# Designing a nanobody against a bacterial TGS domain-containing protein

The target is a bacterial TGS domain-containing protein, or possibly one domain of it.

Target sequence: MEEPGLNRVIRAGYELLNLQTYFTAGPNEVRAWTIRVGSTAPEAAAVIHTDFQKGFIRAEVIGFEDYVTHRGEQGAKDAGRWRLEGKEYVVADGDVIHFRFNV

Starting nanobody: DVQLVESGGGLVQPGGSLRLSCAASGFTSSIDSMSWFRQAPGKEREFIGAIEIRSGLAYYADSEKGRFTISRDNSKNTLYLQMNSLRPEDTAVYYCAAEELTPDGYYGILVYWGQGTLVTVSS

Predicted complex (target, then binder):
């Protein structure tokens, strides 16, 4: 059985509000963050803390499907699906991101 | 305390090569990556690339891909930057940095910097 019902309702609401989700993955849990479609990596980082936009250095990105397919961060790295992205990167729905900042 | 000391800078002719070292000590478990930056006169500090301590995976800013190689000697806790085909535009002070994960592990902050080593590329 697919899990389509709740996800479809949430996704439709997000589309109506022009919103999307990215994730940050810590050692014990993954967190979801809501951003507007079209947000750049620094703008997405600002949702975590406003100071992170100004101090942005880089985003380390794995696409959602690659993260799932390769069973996490290390698997995606081993498969060559991990990416370095700069301040002009437009975040895609479902991206798993580690931000790096100079504070 | 975390300490980073760069060395290996100097005067080199265009087209030459140079290997920089960054001796590191005092690392805690929260430090997950080391990186190289440079700052040319009158310019902002520029990210060159980084290496993850645990995996050894190195990655680079697009502008530096192909000429520079980052490596690390785990037994000596020393980070290296191999620079080939040097150009006058590579003249800068080169900095080593250590990156620390926040306690929740969601992102990294550049907390520790070396003093820098000067590389001059000139005839």
């Amino acid at each position: 059985m697919e899990e389509p019902g709740l996800n479809r309702v949430i996704r439709a609401g997000y589309e109506l509000l022009n919103l999307q989700t990215y994730f940050t993955a810590g050692p014990n849990e993954v967190r979801a963050w809501t951003i507007r479609v079209g947000s750049t990596a620094p703008e997405a980082a600002a949702v975590i803390h406003t100071d992170f936009q100004k101090g942005f250095i880089r985003a380390e990105v794995i696409g959602f499907e690659d993260y799932v397919t390769h069973r996490g961060e290390q698997g995606a790295k081993d498969a060559g699906r991990w990416r370095l992205e700069g301040k002009e990167y437009v975040v895609a729905d479902g991206d798993v991101i580690h931000f790096r900042f100079n504070v | 305390d975390v300490q980073l000391v760069e060395s290996g800078g100097g005067l080199v002719q265009p087209g030459g090569s140079l290997r920089l070292s960054c001796a590191a000590s005092g690392f805690t478990s929260s430090i997950d990556s080391m990186s190289w930056f440079r700052q040319a006169p009158g310019k902002e500090r520029e990210f060159i690339g980084a290496i993850e301590i645990r995996s050894g995976l190195a990655y680079y800013a697009d502008s530096e891909k192909g000429r520079f190689t980052i490596s690390r000697d785990n037994s000596k806790n020393t980070l290296y930057l191999q620079m080939n085909s040097l150009r006058p535009e590579d003249t800068a002070v080169y900095y080593c940095a250590a990156e620390e994960l926040t306690p929740d592990g969601y992102y990294g902050i550049l907390v520790y910097w070396g003093q820098g080593t000067l590389v001059t590329v000139s005839s």

All structures and binding outcomes here are computed predictions rather than measurements.

Trial 1. The starting nanobody is the first template, the design a variant has to beat, and residues are numbered sequentially along each chain. Y107L replaces a CDR3 tyrosine that rests against the target's I48, F52, F99 and F101. The variant is predicted to bind more weakly, and the model cannot place it reliably. Leucine is hydrophobic too, but it may fit this largely aromatic patch less well than a broad, flat ring does.

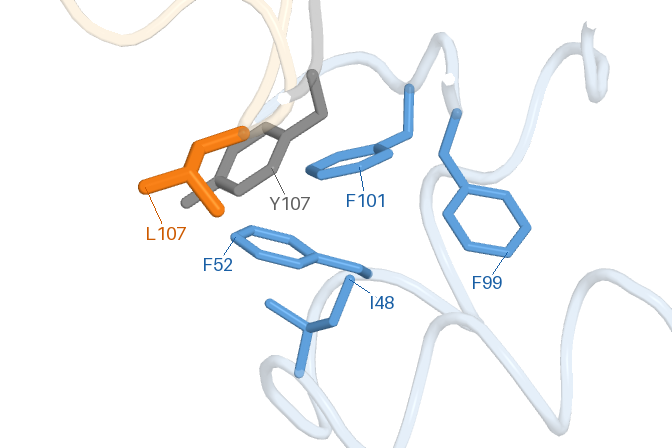
Y107L near target residues I48, F52, F99 and F101, with the old side chain in gray, the new one in orange and the target's residues in blue. Each close-up shows one of several predicted models, with close polar atoms joined by dashes; the text goes by what most predictions agree on, which may be fewer bonds.

Trial 2. D32K reverses the charge of a CDR1 aspartate that forms a salt bridge with the target's R100. Predicted affinity falls sharply, and no trustworthy complex emerges. The likely cause is that lysine removes the bridge and brings a positive charge toward the arginine.

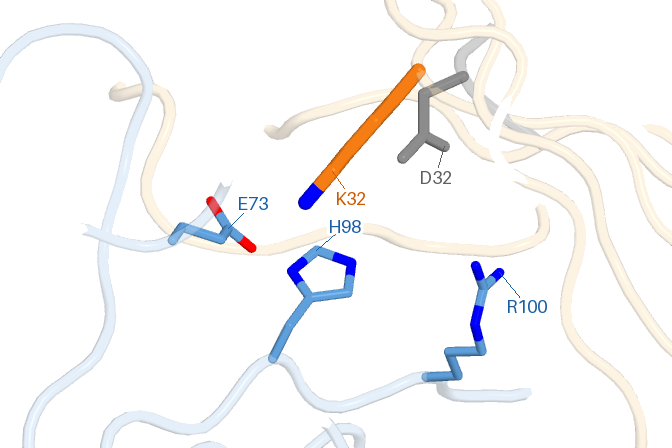
D32K with the target's E73, H98 and R100.

Trial 3. D104L changes a CDR3 aspartate that only grazes the target's G26 and P27. By the model, this nanobody is less likely to bind, and its position on the target becomes uncertain. Such faint contacts do not explain the loss, though aspartate often stabilizes turns and might help shape this loop.

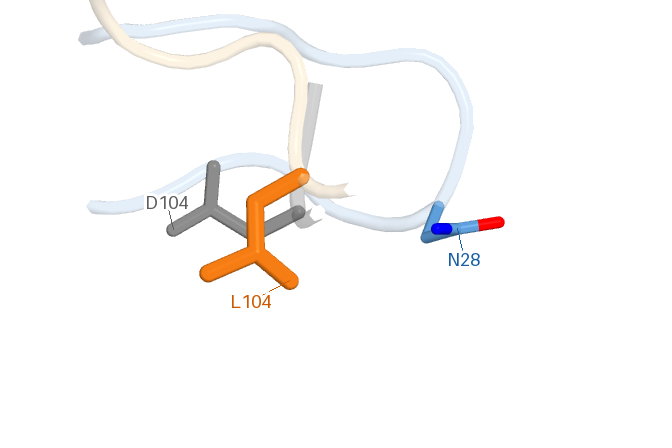
D104L beside the target's N28.

Trial 4. G105K and Y107K put two lysines into CDR3. The glycine lightly brushes the target's A25, G26, P27 and H98, while the tyrosine covers the patch around its F52 and F101. Predicted affinity is about unchanged, so the template stays. K105 finds no lasting partner, K107 just reaches the target's F101, and the binder's F47 and Y106 lose some packing. However, the binder's I109 gains backbone hydrogen bonds to the target's F101 and V103. These may offset the losses, and in this combination at least, the ring at 107 is dispensable.

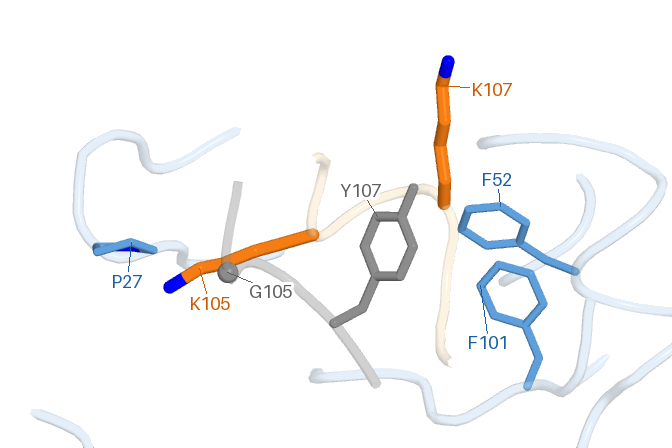
G105K and Y107K near the target's P27, F52 and F101, with the template overlaid on the variant's pose.

Trial 5. S33G alters a CDR1 serine in marginal contact with the target's R100, and E99K alters a CDR3 glutamate that forms salt bridges with both R58 and R100 of the target. The pair is predicted to bind much more weakly, with no dependable bound structure. A lysine between two arginines is the obvious suspect, although the glycine's added flexibility could share the blame.

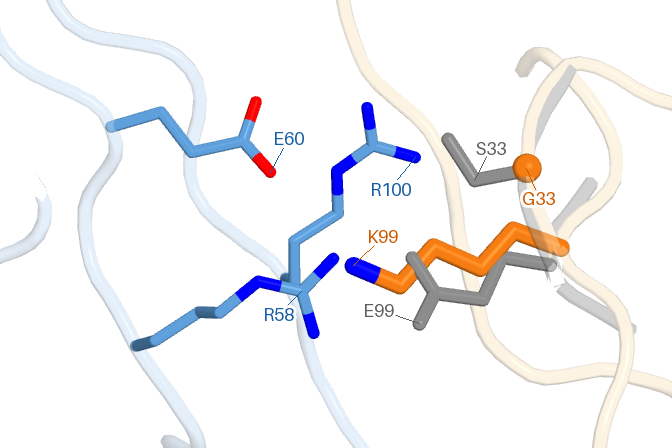
S33G and E99K overlaid on the template's pose, with the target's R58, E60 and R100.

Trial 6. S55D changes a CDR2 serine that has no regular contact with the target, while Y107R replaces the tyrosine on the aromatic patch. Predicted affinity falls, and the model is unsure where the nanobody sits. Arginine may be costly to bury among phenylalanines, but lysine was tolerated here in trial 4, so charge alone is an incomplete explanation. S55D may also contribute.

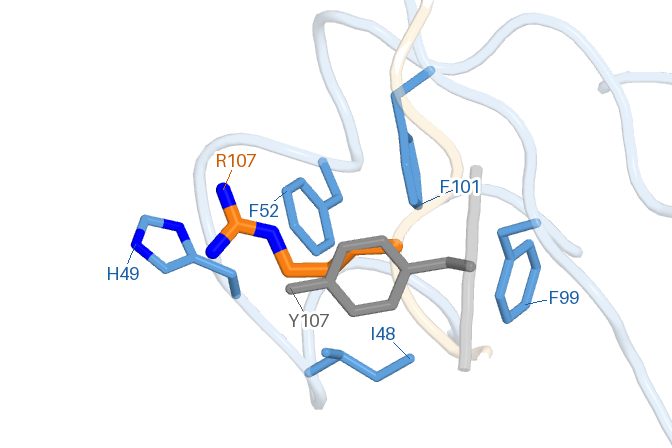
Y107R overlaid on the template's pose, among the target's I48, H49, F52, F99 and F101.

Trial 7. D32S replaces the aspartate paired with the target's R100, and L110W enlarges a CDR3 residue whose backbone hydrogen-bonds to that of the target's F101. The model finds this variant far less likely to bind and gives it no convincing placement. Losing the salt bridge probably hurts, and tryptophan may crowd the paired backbones, but the two effects cannot be separated.

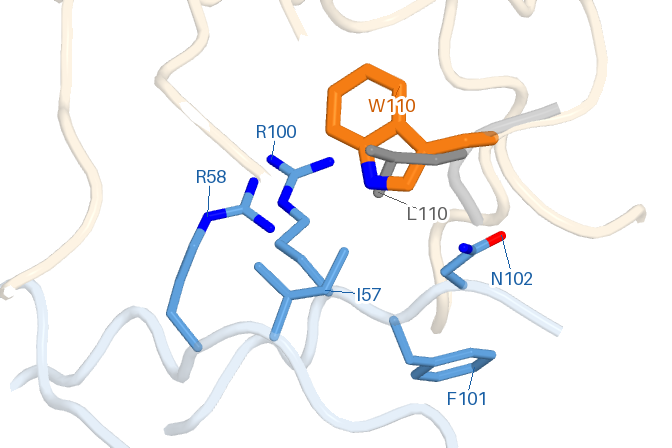
L110W with the target's I57, R58, R100, F101 and N102.

Trial 8. L110I swaps the same leucine, backbone-bonded to the target's F101, for its isomer. The variant is predicted to bind more tightly and becomes the template. I110 keeps the backbone bond and adds side-chain contact with the target's I57 and N102. Elsewhere, the binder's L101 settles against the target's R100, while Y106 loses touch with the target's A25. Isoleucine branches close to the backbone and favors extended strands, which plausibly suits a segment lying alongside a target strand.

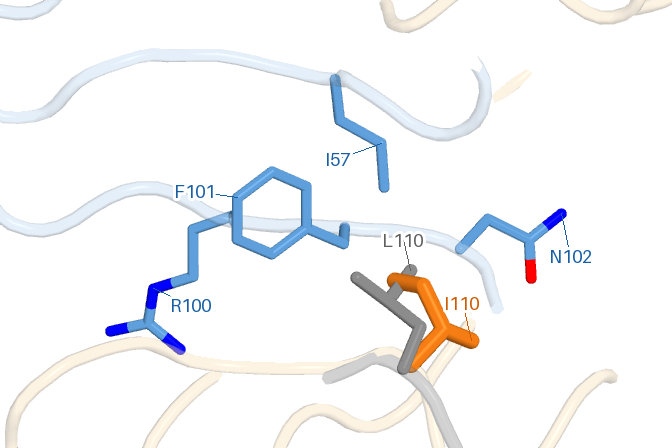
L110I beside the target's I57, R100, F101 and N102.

Trial 9. L101K puts a charge on the CDR3 position that now leans on the target's R100. Predicted affinity holds roughly level, and the substitution is not kept. The lysine lies against the target's H98 instead, apparently trading one modest contact for another.

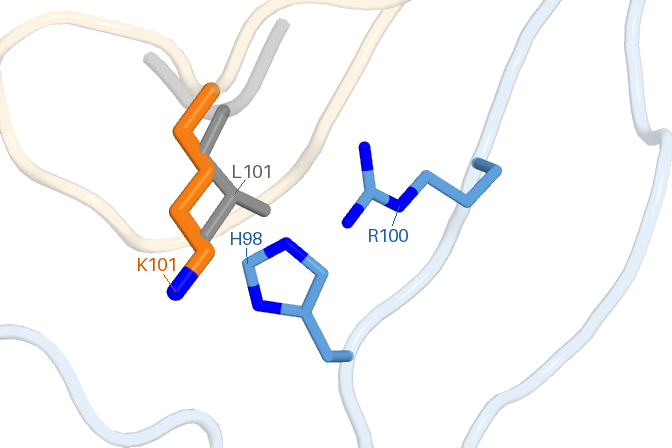
L101K with the target's H98 and R100.

Trial 10. L101Q replaces that same leucine next to the target's R100, and T102S trims a CDR3 neighbor with no persistent target contact. Predicted affinity rises, and both substitutions join the template. Q101 hydrogen-bonds to the target's H98, as does the backbone of the binder's Y106, while S102 still has no steady partner. The new polar links are a plausible source of the gain, though serine could also help by changing how the loop bends.

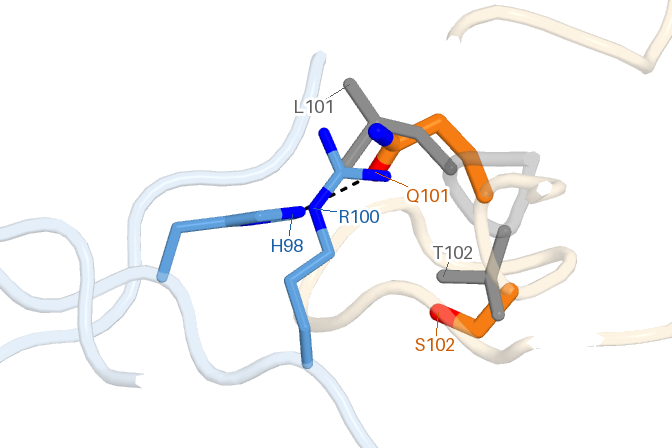
L101Q and T102S near the target's H98 and R100.

Trial 11. D32L puts a nonpolar side chain of similar shape in place of the aspartate bridging to the target's R100. This nanobody is predicted to bind far more weakly. L32 makes no stable contact, the binder's Q101 and Y106 lose their hydrogen bonds to the target's H98, and its F47 leaves the target's R58. A new contact between the binder's I109 and the target's F52 does not make up for this. Together with trials 2 and 7, the result suggests that position 32 needs its negative charge.

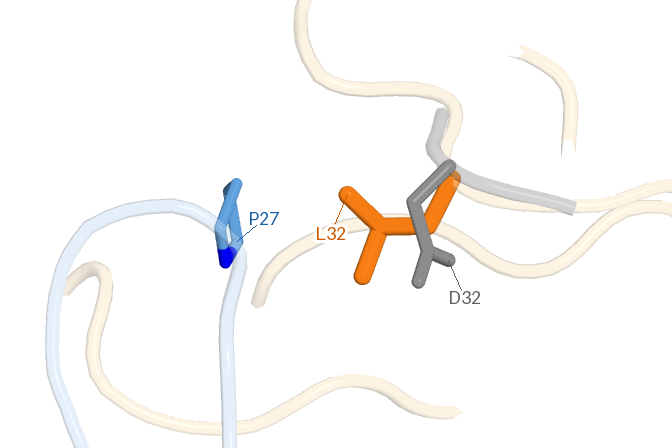
D32L and the target's P27, with the template overlaid on the variant's pose.

Trial 12. I110S shrinks the isoleucine that touches the target's N102 and pairs with the backbone of its F101. By the model, binding becomes less likely. Serine keeps the backbone hydrogen bond but loses the side-chain packing, even as the binder's I109 gains contact with the target's V103. Since isoleucine outperforms both serine and leucine, hydrophobic bulk and shape both seem to matter here.

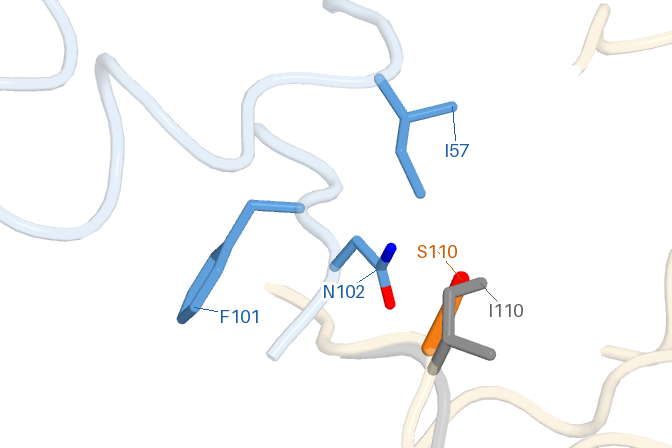
I110S with the target's I57, F101 and N102.

Trial 13. A50S and E52V both lie in CDR2, where the alanine skims the target's R58 and the glutamate forms a salt bridge with its K77. Predicted affinity falls. S50 gains a hydrogen bond to R58, but V52 has no lasting contact. The binder's Y59 also loses its hydrogen bonds to the target's R58 and E60, along with its packing against R58. The new bond seems a poor exchange for the salt bridge and this network, though either substitution could have disturbed Y59.

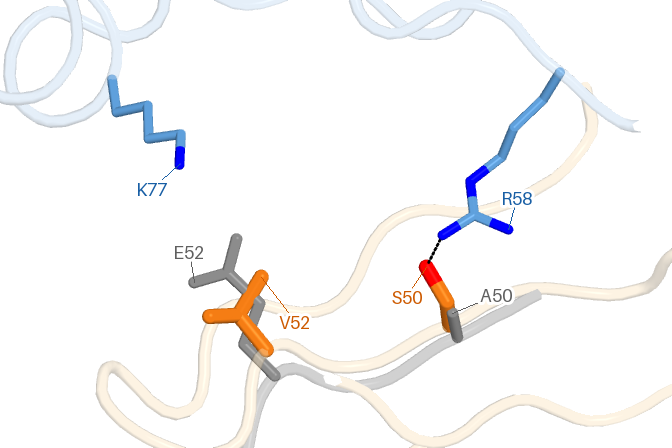
A50S and E52V near the target's R58 and K77.

Trial 14. E99Y places an aromatic ring where the CDR3 glutamate pairs with the target's R58 and R100. The variant is much less likely to bind, by the model, which settles on no reliable arrangement. Tyrosine can stack against arginine, but it is bulky and uncharged. As in trial 5, the likely lesson is that these arginines need an acidic partner.

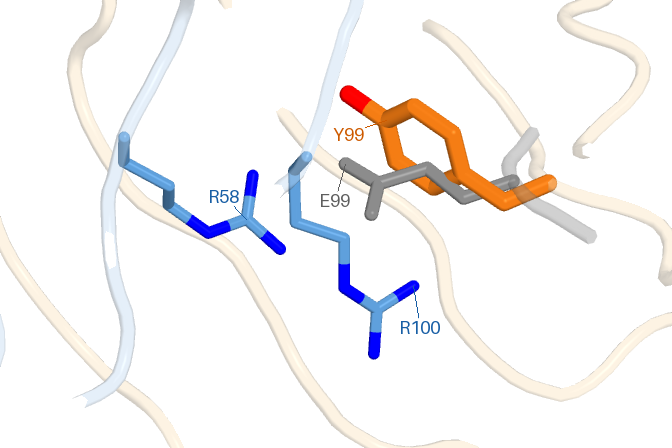
E99Y overlaid on the template's pose, with the target's R58 and R100.

Trial 15. G105M adds a side chain where CDR3 passes close to the target's A25, G26, P27 and H98, and Y107Q removes the ring lying on its F52 and F101. Predicted affinity falls steeply, and the nanobody shifts on the target. M105 presses against the target's T24, A25 and H98, while Q107 hardly reaches F101. The binder's Y106 moves onto the target's I48 and F52 and switches its hydrogen bond from E29 to T24. The binder's Y59 loses its hydrogen bonds too. The added bulk and the vacated patch may together draw the interface out of alignment.

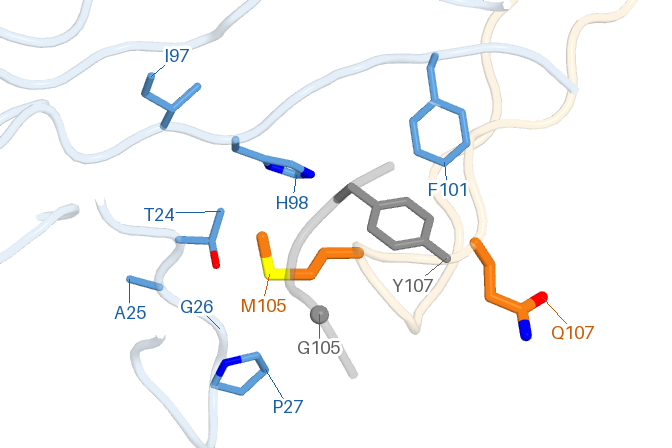
G105M and Y107Q among target residues including T24, A25, H98 and F101.

Trial 16. G108S adds a small side chain to a CDR3 glycine whose backbone hydrogen-bonds to the target's H98 and to the backbone of its F99 and F101. The variant is predicted to bind more tightly and becomes the template. S108 preserves those bonds, adds others to the target's H98 and R100, and nestles against R100. The binder's Q101 and Y106 give up their bonds to H98, while the backbone of G105 gains one. In CDR2, L57 meets the target's W82, and E52 comes close to the like-charged target residue E60. Serine probably helps by adding polar contacts without disrupting the backbone pairing.

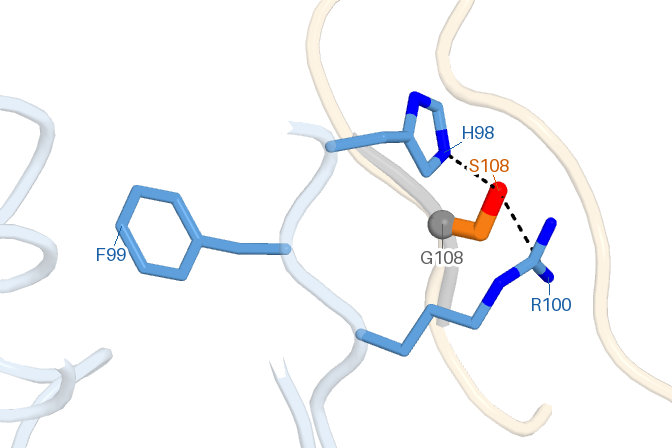
G108S with the target's H98, F99 and R100.

The best design overall carries L101Q, T102S, G108S and L110I, all in CDR3. It is predicted to bind far more tightly than the starting nanobody, and the model is confident in its interface.

Final nanobody: DVQLVESGGGLVQPGGSLRLSCAASGFTSSIDSMSWFRQAPGKEREFIGAIEIRSGLAYYADSEKGRFTISRDNSKNTLYLQMNSLRPEDTAVYYCAAEEQSPDGYYSIIVYWGQGTLVTVSS

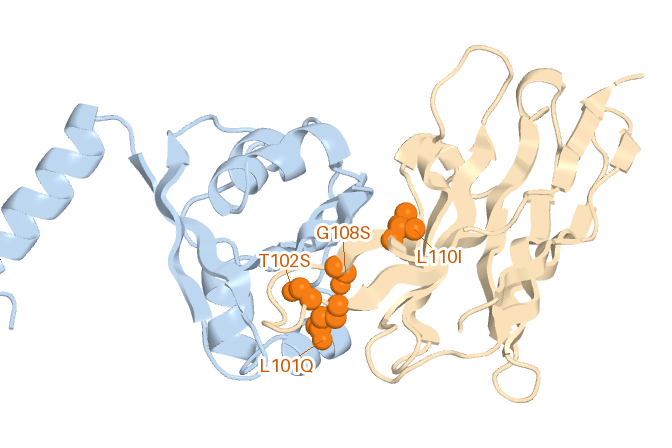
The final complex, with the target in pale blue, the binder in pale orange and the side chains of L101Q, T102S, G108S and L110I as orange spheres.

The predictions favor a binder that meets this target's basic residues with acidic ones. The binder's D32 pairs with the target's R100, and its E99 with both R58 and R100. Every variant lacking either acid has much lower predicted affinity. The bridge from the binder's E52 to the target's K77 also looks worth keeping, as do the bonds from its Y59 to the target's R58 and E60, although that evidence comes from paired substitutions.

They also favor a CDR3 that pairs its backbone with the target's F99 and F101, with a small, polar serine at binder position 108 and a branched, hydrophobic isoleucine at 110. Glutamine at 101 and serine at 102 are favored as a pair. Tyrosine is the safest choice at 107, over the target's aromatic patch, though lysine is tolerated alongside G105K. The binder's F37, F47, L57, Y106 and I109 supply further modelled packing, but no alternatives were tried there.

The changes to avoid, by these predictions, are neutralizing or reversing the binder's charges at 32 and 99, putting leucine at 104 or 107, shrinking 110 to serine, and combining a bulky methionine at 105 with glutamine at 107.